# Tuning a nanobody against a Microbacterium alpha/beta hydrolase

The target is an alpha/beta hydrolase family protein from Microbacterium.

Target sequence: MDAERTQLSFRIFGTPGAERLVVLVGAGDTSTVDPSAVVTAARDIRILAVALTGAAIDDPGTFGSQTPAEQTATALADLVREQLGLDASDEDPRTAGILAYRAAGDVALRATKELGEVVDRLALVAVPLPEGPLDRDDLGGLIEGVTANTLIMNGRRDGEAGADAASWYRDHIASAHVEIVPQDDPLSLTDVWDRVLSHVAPGTERSPSSDAS

Starting nanobody, numbered sequentially along the chain: QVQLQESGGGTVQPGGSLKLSCSAAPEIPLSRYDMGWFRQAPGQEREFVAGIVSYNGKTYYADSVKGRFTISRDNAMNAVYLQMNSVKAEDTAVYYCAAREEHYTTWLPENFDYWGQGTQVTVSS

None of these binders has been made or tested, so every structure and binding effect here is a prediction.

Design 1. Problem: What does T106A, in the nanobody's CDR3 loop, do to the starting template? Solution: It brings a large predicted loss. T106 rests against target Q7 and hydrogen bonds to it, whereas the alanine version cannot be placed reliably on the target. Alanine lacks both the hydroxyl and some of the bulk, and either may matter.

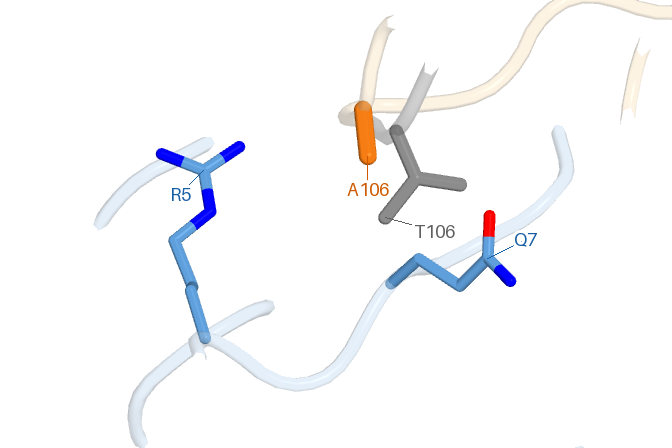
T106A near target R5 and Q7, with the old side chain gray, the new one orange and target residues blue. The close-ups each come from a single predicted structure, whose polar contacts are dashed; the text counts only contacts that most of the models share.

Design 2. Problem: How does T105S, next door in CDR3, fare? Solution: It is predicted to bind worse. Serine keeps threonine's hydrogen bonds to the backbone of target L8 but gives up the packing against target L8 and L79. The missing methyl group probably supplies useful contact with these leucines.

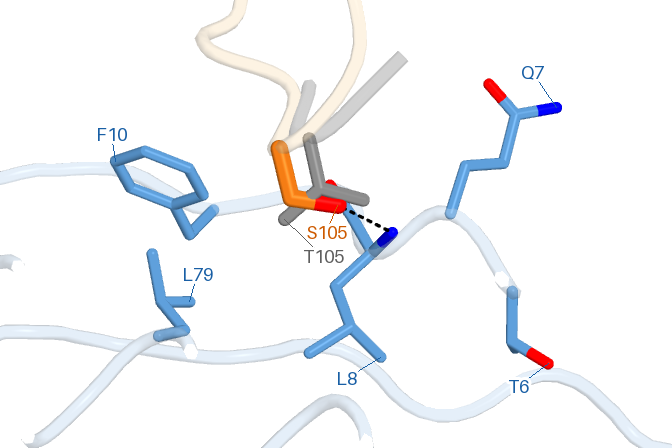
T105S with target T6, Q7, L8, F10 and L79.

Design 3. Problem: What if Y104R puts a positive charge in CDR3? Solution: The result is a predicted loss. Tyrosine lies against target Q7 and S9, while arginine holds only S9, adding a hydrogen bond there. Binder E102 also loses its salt bridge to target R11, and the new bond apparently cannot compensate.

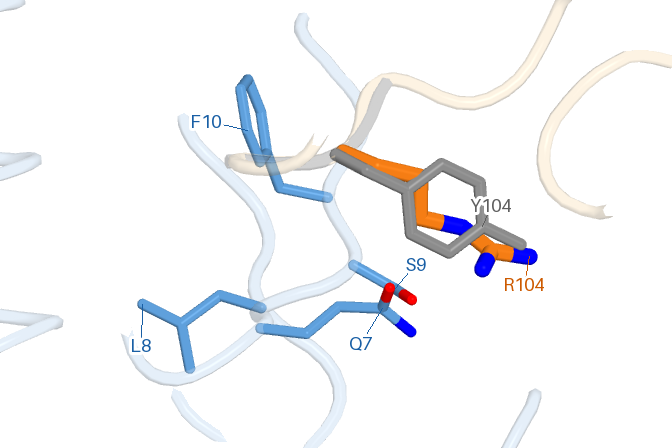
Y104R beside target Q7, L8, S9 and F10.

Design 4. Problem: How does H103L, a hydrophobic replacement in CDR3, compare? Solution: Predicted binding is far worse. H103 pairs its backbone with target F10 and nestles against target F10 and R11. With leucine, no dependable binding arrangement emerges. Leucine has the same backbone groups, so the histidine side chain itself seems to matter.

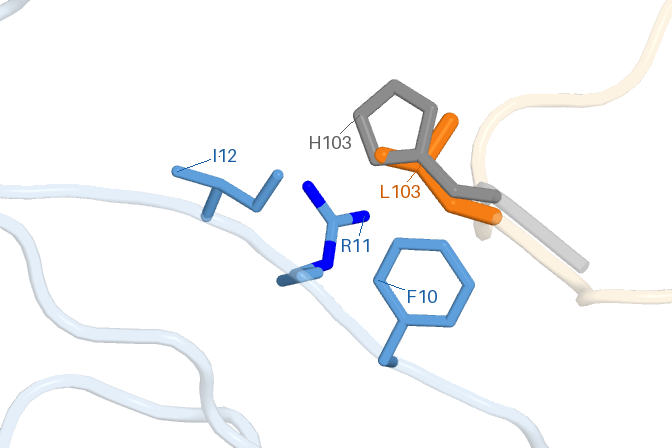
H103L next to target F10, R11 and I12.

Design 5. Problem: What comes of Y55N in the CDR2 loop? Solution: A large predicted loss follows. Y55 leans on target F10 and I12 and hydrogen bonds to target Q83. Asparagine leaves the nanobody's placement uncertain, plausibly because a short amide cannot cover that hydrophobic patch.

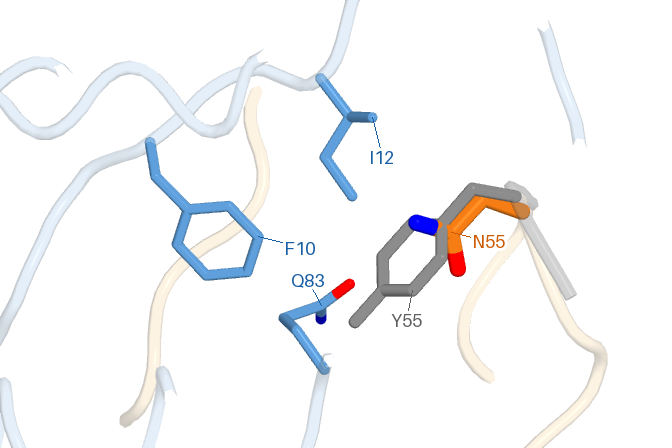
Y55N with target F10, I12 and Q83.

Design 6. Problem: What happens when K58A removes a charge from CDR2? Solution: The design is predicted to bind worse. Lysine forms a salt bridge with target E82, while alanine makes no lasting contact with the target. The lost charge pair is the likely cost.

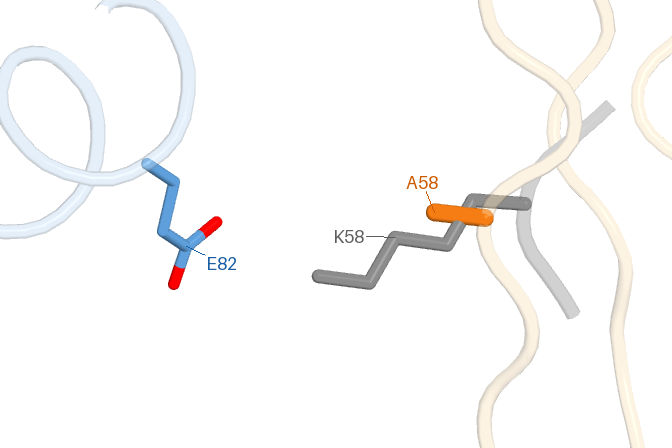
K58A opposite target E82.

Design 7. Problem: How does the acidic replacement T105D fare? Solution: It gives a large predicted loss. Threonine's contacts with target L8 and L79 give way to a poorly defined complex. A negative charge may be hard to accommodate beside leucines and backbone carbonyls.

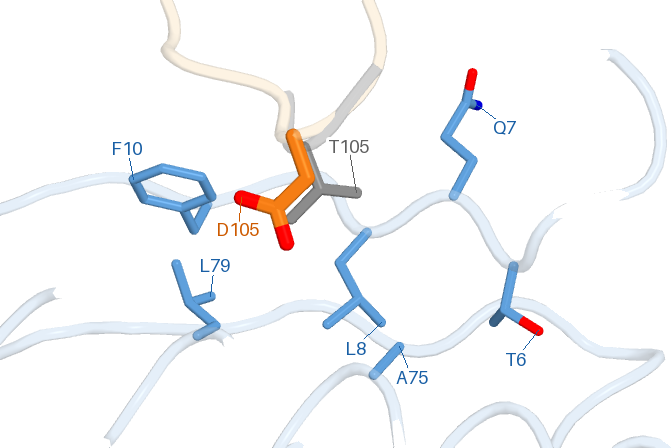
T105D overlaid on the template's pose, near target T6, Q7, L8 and L79.

Design 8. Problem: How does the neutral amide of T105N fare? Solution: It gives a predicted gain and becomes the template. Asparagine keeps the hydrogen bonds to target L8, adds others to target R5 and the T6 backbone, and packs against target Q7 and L8 instead of L8 and L79. Binder Y60 and L108 gain packing with target E82 and Q7, respectively, although binder E102 stops packing against target R11 and binder T106 loses its hydrogen bond to Q7. Unlike aspartate, asparagine's side chain can donate hydrogen bonds, which may suit this exposed backbone.

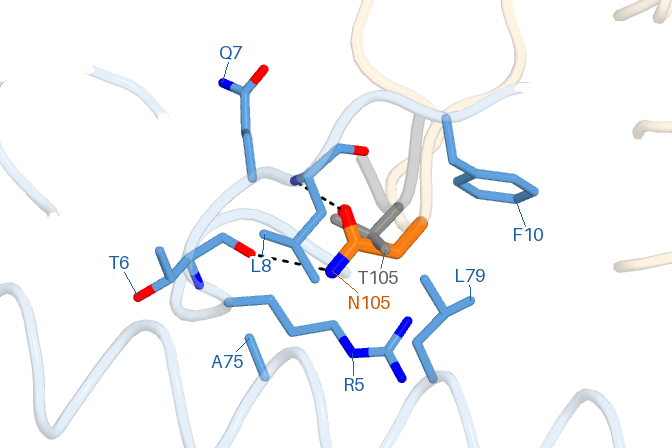
T105N among target R5, T6, Q7, L8 and L79.

Design 9. Problem: What does Y104D do to the new template? Solution: It is predicted to bind far worse. Here tyrosine rests on target S9, while the aspartate version finds no convincing fit. Lost bulk and added charge could both contribute.

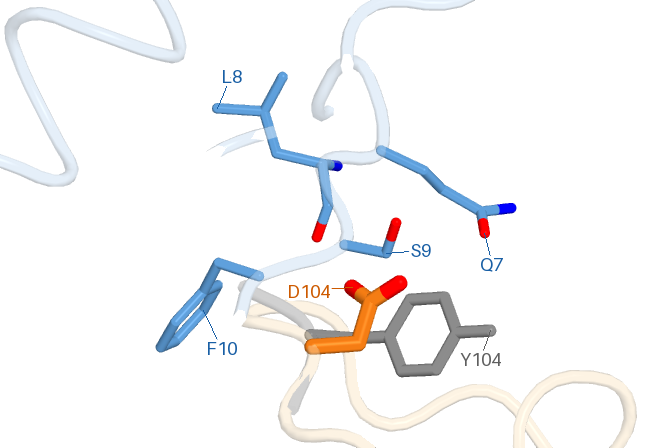
Y104D overlaid on the template's pose, beside target Q7, L8, S9 and F10.

Design 10. Problem: What about a larger ring in CDR3, with H103Y? Solution: The predicted loss is large. Histidine sits against target F10 and R11, but with tyrosine the complex becomes uncertain. Taken with the leucine result, this suggests a preference for histidine's compact, polar ring.

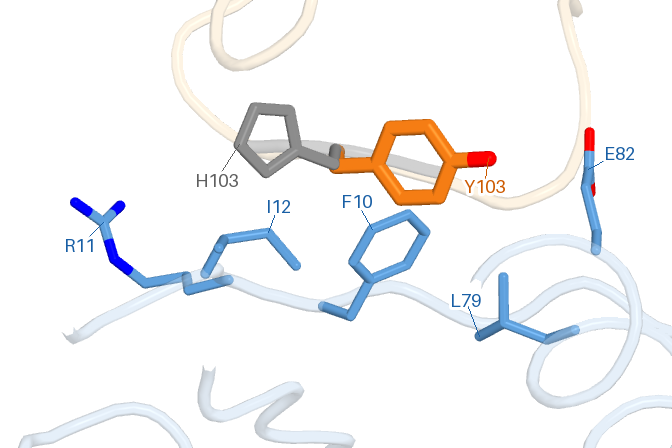
H103Y overlaid on the template's pose, near target F10, R11 and I12.

Design 11. Problem: How does the branched side chain of Y104I compare? Solution: It is predicted to bind worse. Where tyrosine lies against target S9, isoleucine only grazes target Q7 through F10, and binder L108 loses its contact with Q7. A flat ring may cover this stretch better than the alternatives tried.

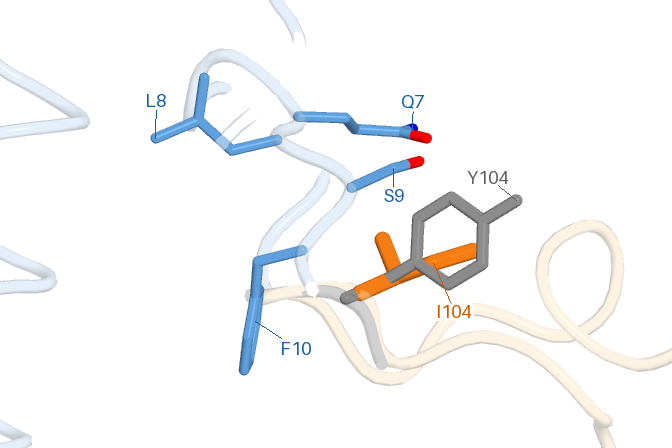
Y104I along target Q7, L8, S9 and F10.

Design 12. Problem: What if N105L makes this CDR3 position hydrophobic? Solution: A large predicted loss results. Leucine still touches target L8 but loses asparagine's hydrogen bonds, and the nanobody shifts. Binder E102 picks up target S9, R11 and T32, while binder Y60 leaves target E82 and binder T106 stops packing against target Q7. The hydrogen bonds at 105 probably hold the loop in register.

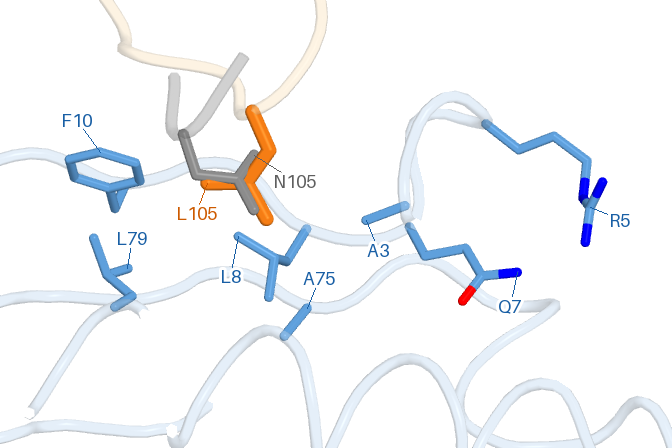
N105L among target R5, Q7, L8 and L79.

Design 13. Problem: What does T106N do in the same loop? Solution: It is predicted to bind better, so it joins T105N in the template. Threonine here only packs against target D2 and Q7, whereas asparagine restores a hydrogen bond to Q7. Binder Y104 regains contact with Q7 as binder L108 loses it. Pairing one amide with another plausibly explains the gain.

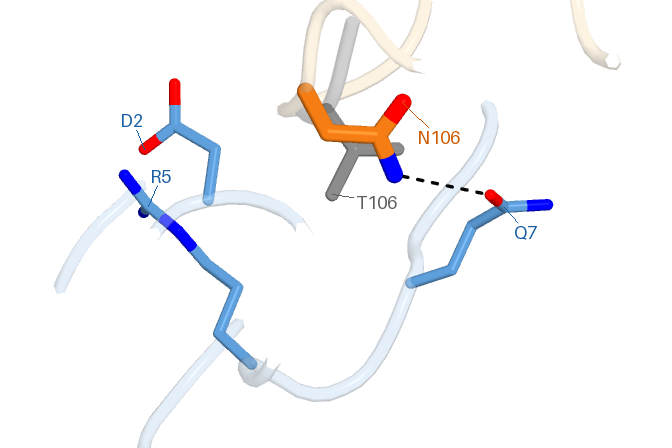
T106N near target D2, R5 and Q7.

Design 14. Problem: How does N106E, a longer and acidic replacement, compare? Solution: Predicted binding is much worse. Asparagine hydrogen bonds to target Q7, while the glutamate version has no trustworthy placement. Repulsion from nearby target D2 is one possible cause.

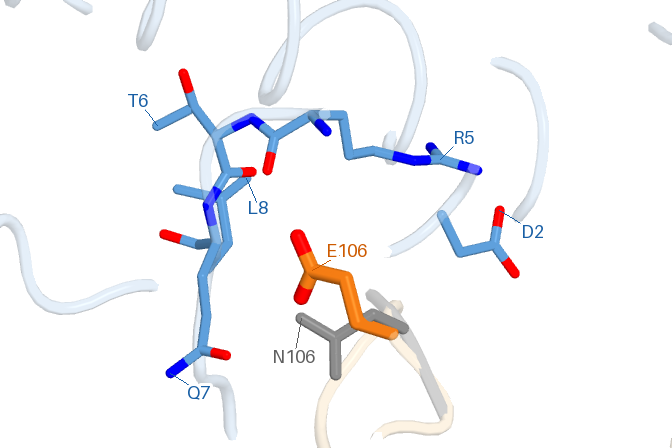
N106E overlaid on the template's pose, near target D2, R5 and Q7.

Design 15. Problem: What happens with the aromatic replacement N106Y? Solution: It brings a large predicted loss. Tyrosine trades the hydrogen bond to target Q7 for bonds to the backbone of target A3, E4 and R5, and lies along E4 through Q7. Binder L108 takes over from Y104 against Q7. These plentiful contacts do not readily explain the result.

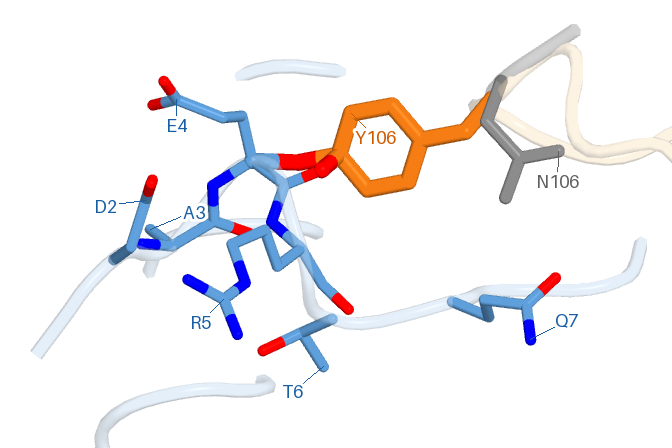
N106Y beside target D2 through Q7.

Design 16. Problem: What does Y60L do in CDR2? Solution: The outcome is a predicted loss. Tyrosine both touches target E82 and hydrogen bonds to it, while leucine has no consistent partner. It probably lacks the reach, and it has no hydroxyl to offer the carboxylate.

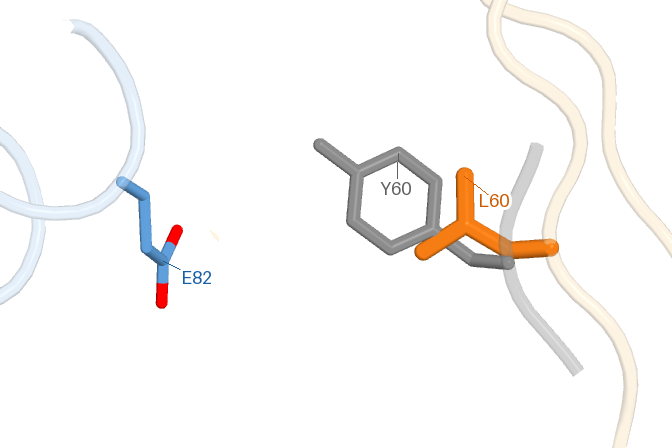
Y60L opposite target E82.

Design 17. Problem: How does Y55L fare in the same loop? Solution: It is predicted to bind far worse. Leucine keeps tyrosine's contact with target I12 but loses target F10 and Q83, and binder Y60 lets go of target E82. Hydrophobicity alone seems insufficient here.

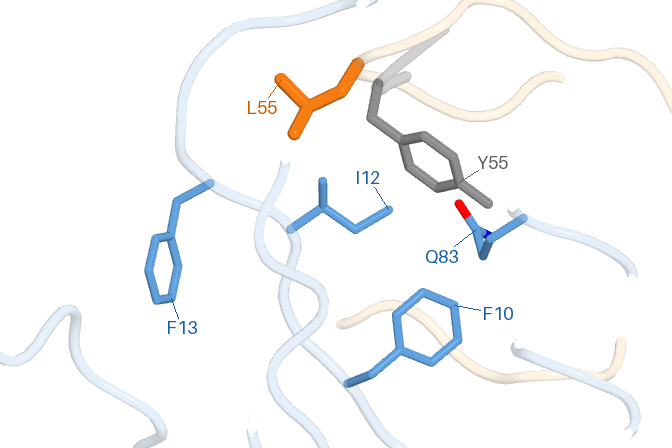
Y55L with target F10, I12, F13 and Q83.

Design 18. Problem: What about the long, basic side chain of Y55R? Solution: It gives a large predicted loss. Tyrosine spans target F10, I12 and Q83, but arginine leaves the binding arrangement unresolved. A flexible, charged chain is probably a poor substitute for a ring on this patch.

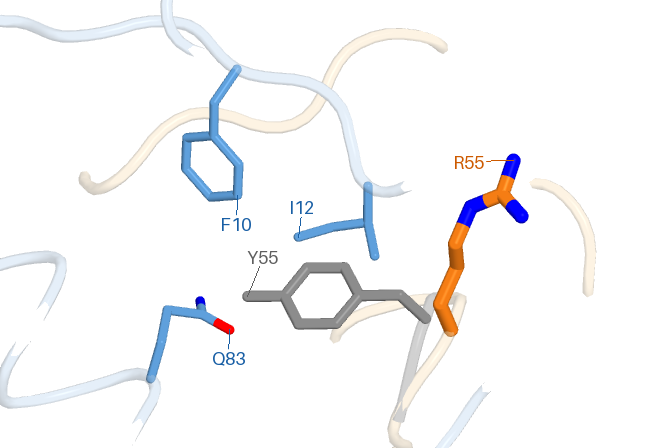
Y55R overlaid on the template's pose, with target F10, I12 and Q83.

The best design overall carries T105N and T106N. It is predicted to bind better than the starting nanobody, with moderate confidence in its modelled interface.

Final sequence: QVQLQESGGGTVQPGGSLKLSCSAAPEIPLSRYDMGWFRQAPGQEREFVAGIVSYNGKTYYADSVKGRFTISRDNAMNAVYLQMNSVKAEDTAVYYCAAREEHYNNWLPENFDYWGQGTQVTVSS

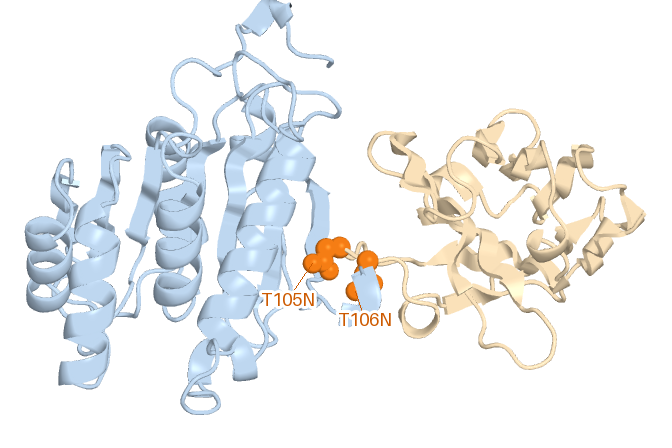
The final complex, with the target pale blue, the binder pale orange and the T105N and T106N side chains as orange spheres.

The predictions favor a binder whose CDR3 runs along target T6 through F10, pairing backbone with backbone at L8 and F10. In that loop they favor histidine at 103, tyrosine at 104 and small, neutral amides at 105 and 106. Binder N105 hydrogen bonds to the target backbone, while binder N106 and the unchanged N111 both engage target Q7.

In CDR2, the predictions favor tyrosine at 55, to cover target F10 and I12 and reach Q83, and at 60, to meet target E82. Lysine is preferred to alanine at binder 58, though its salt bridge is not among the final modelled contacts. The replacements to avoid are acids at binder 104 through 106, leucine at 105, alanine or tyrosine at 106, and all those tried at 55 and 103, each of which brings a large predicted loss.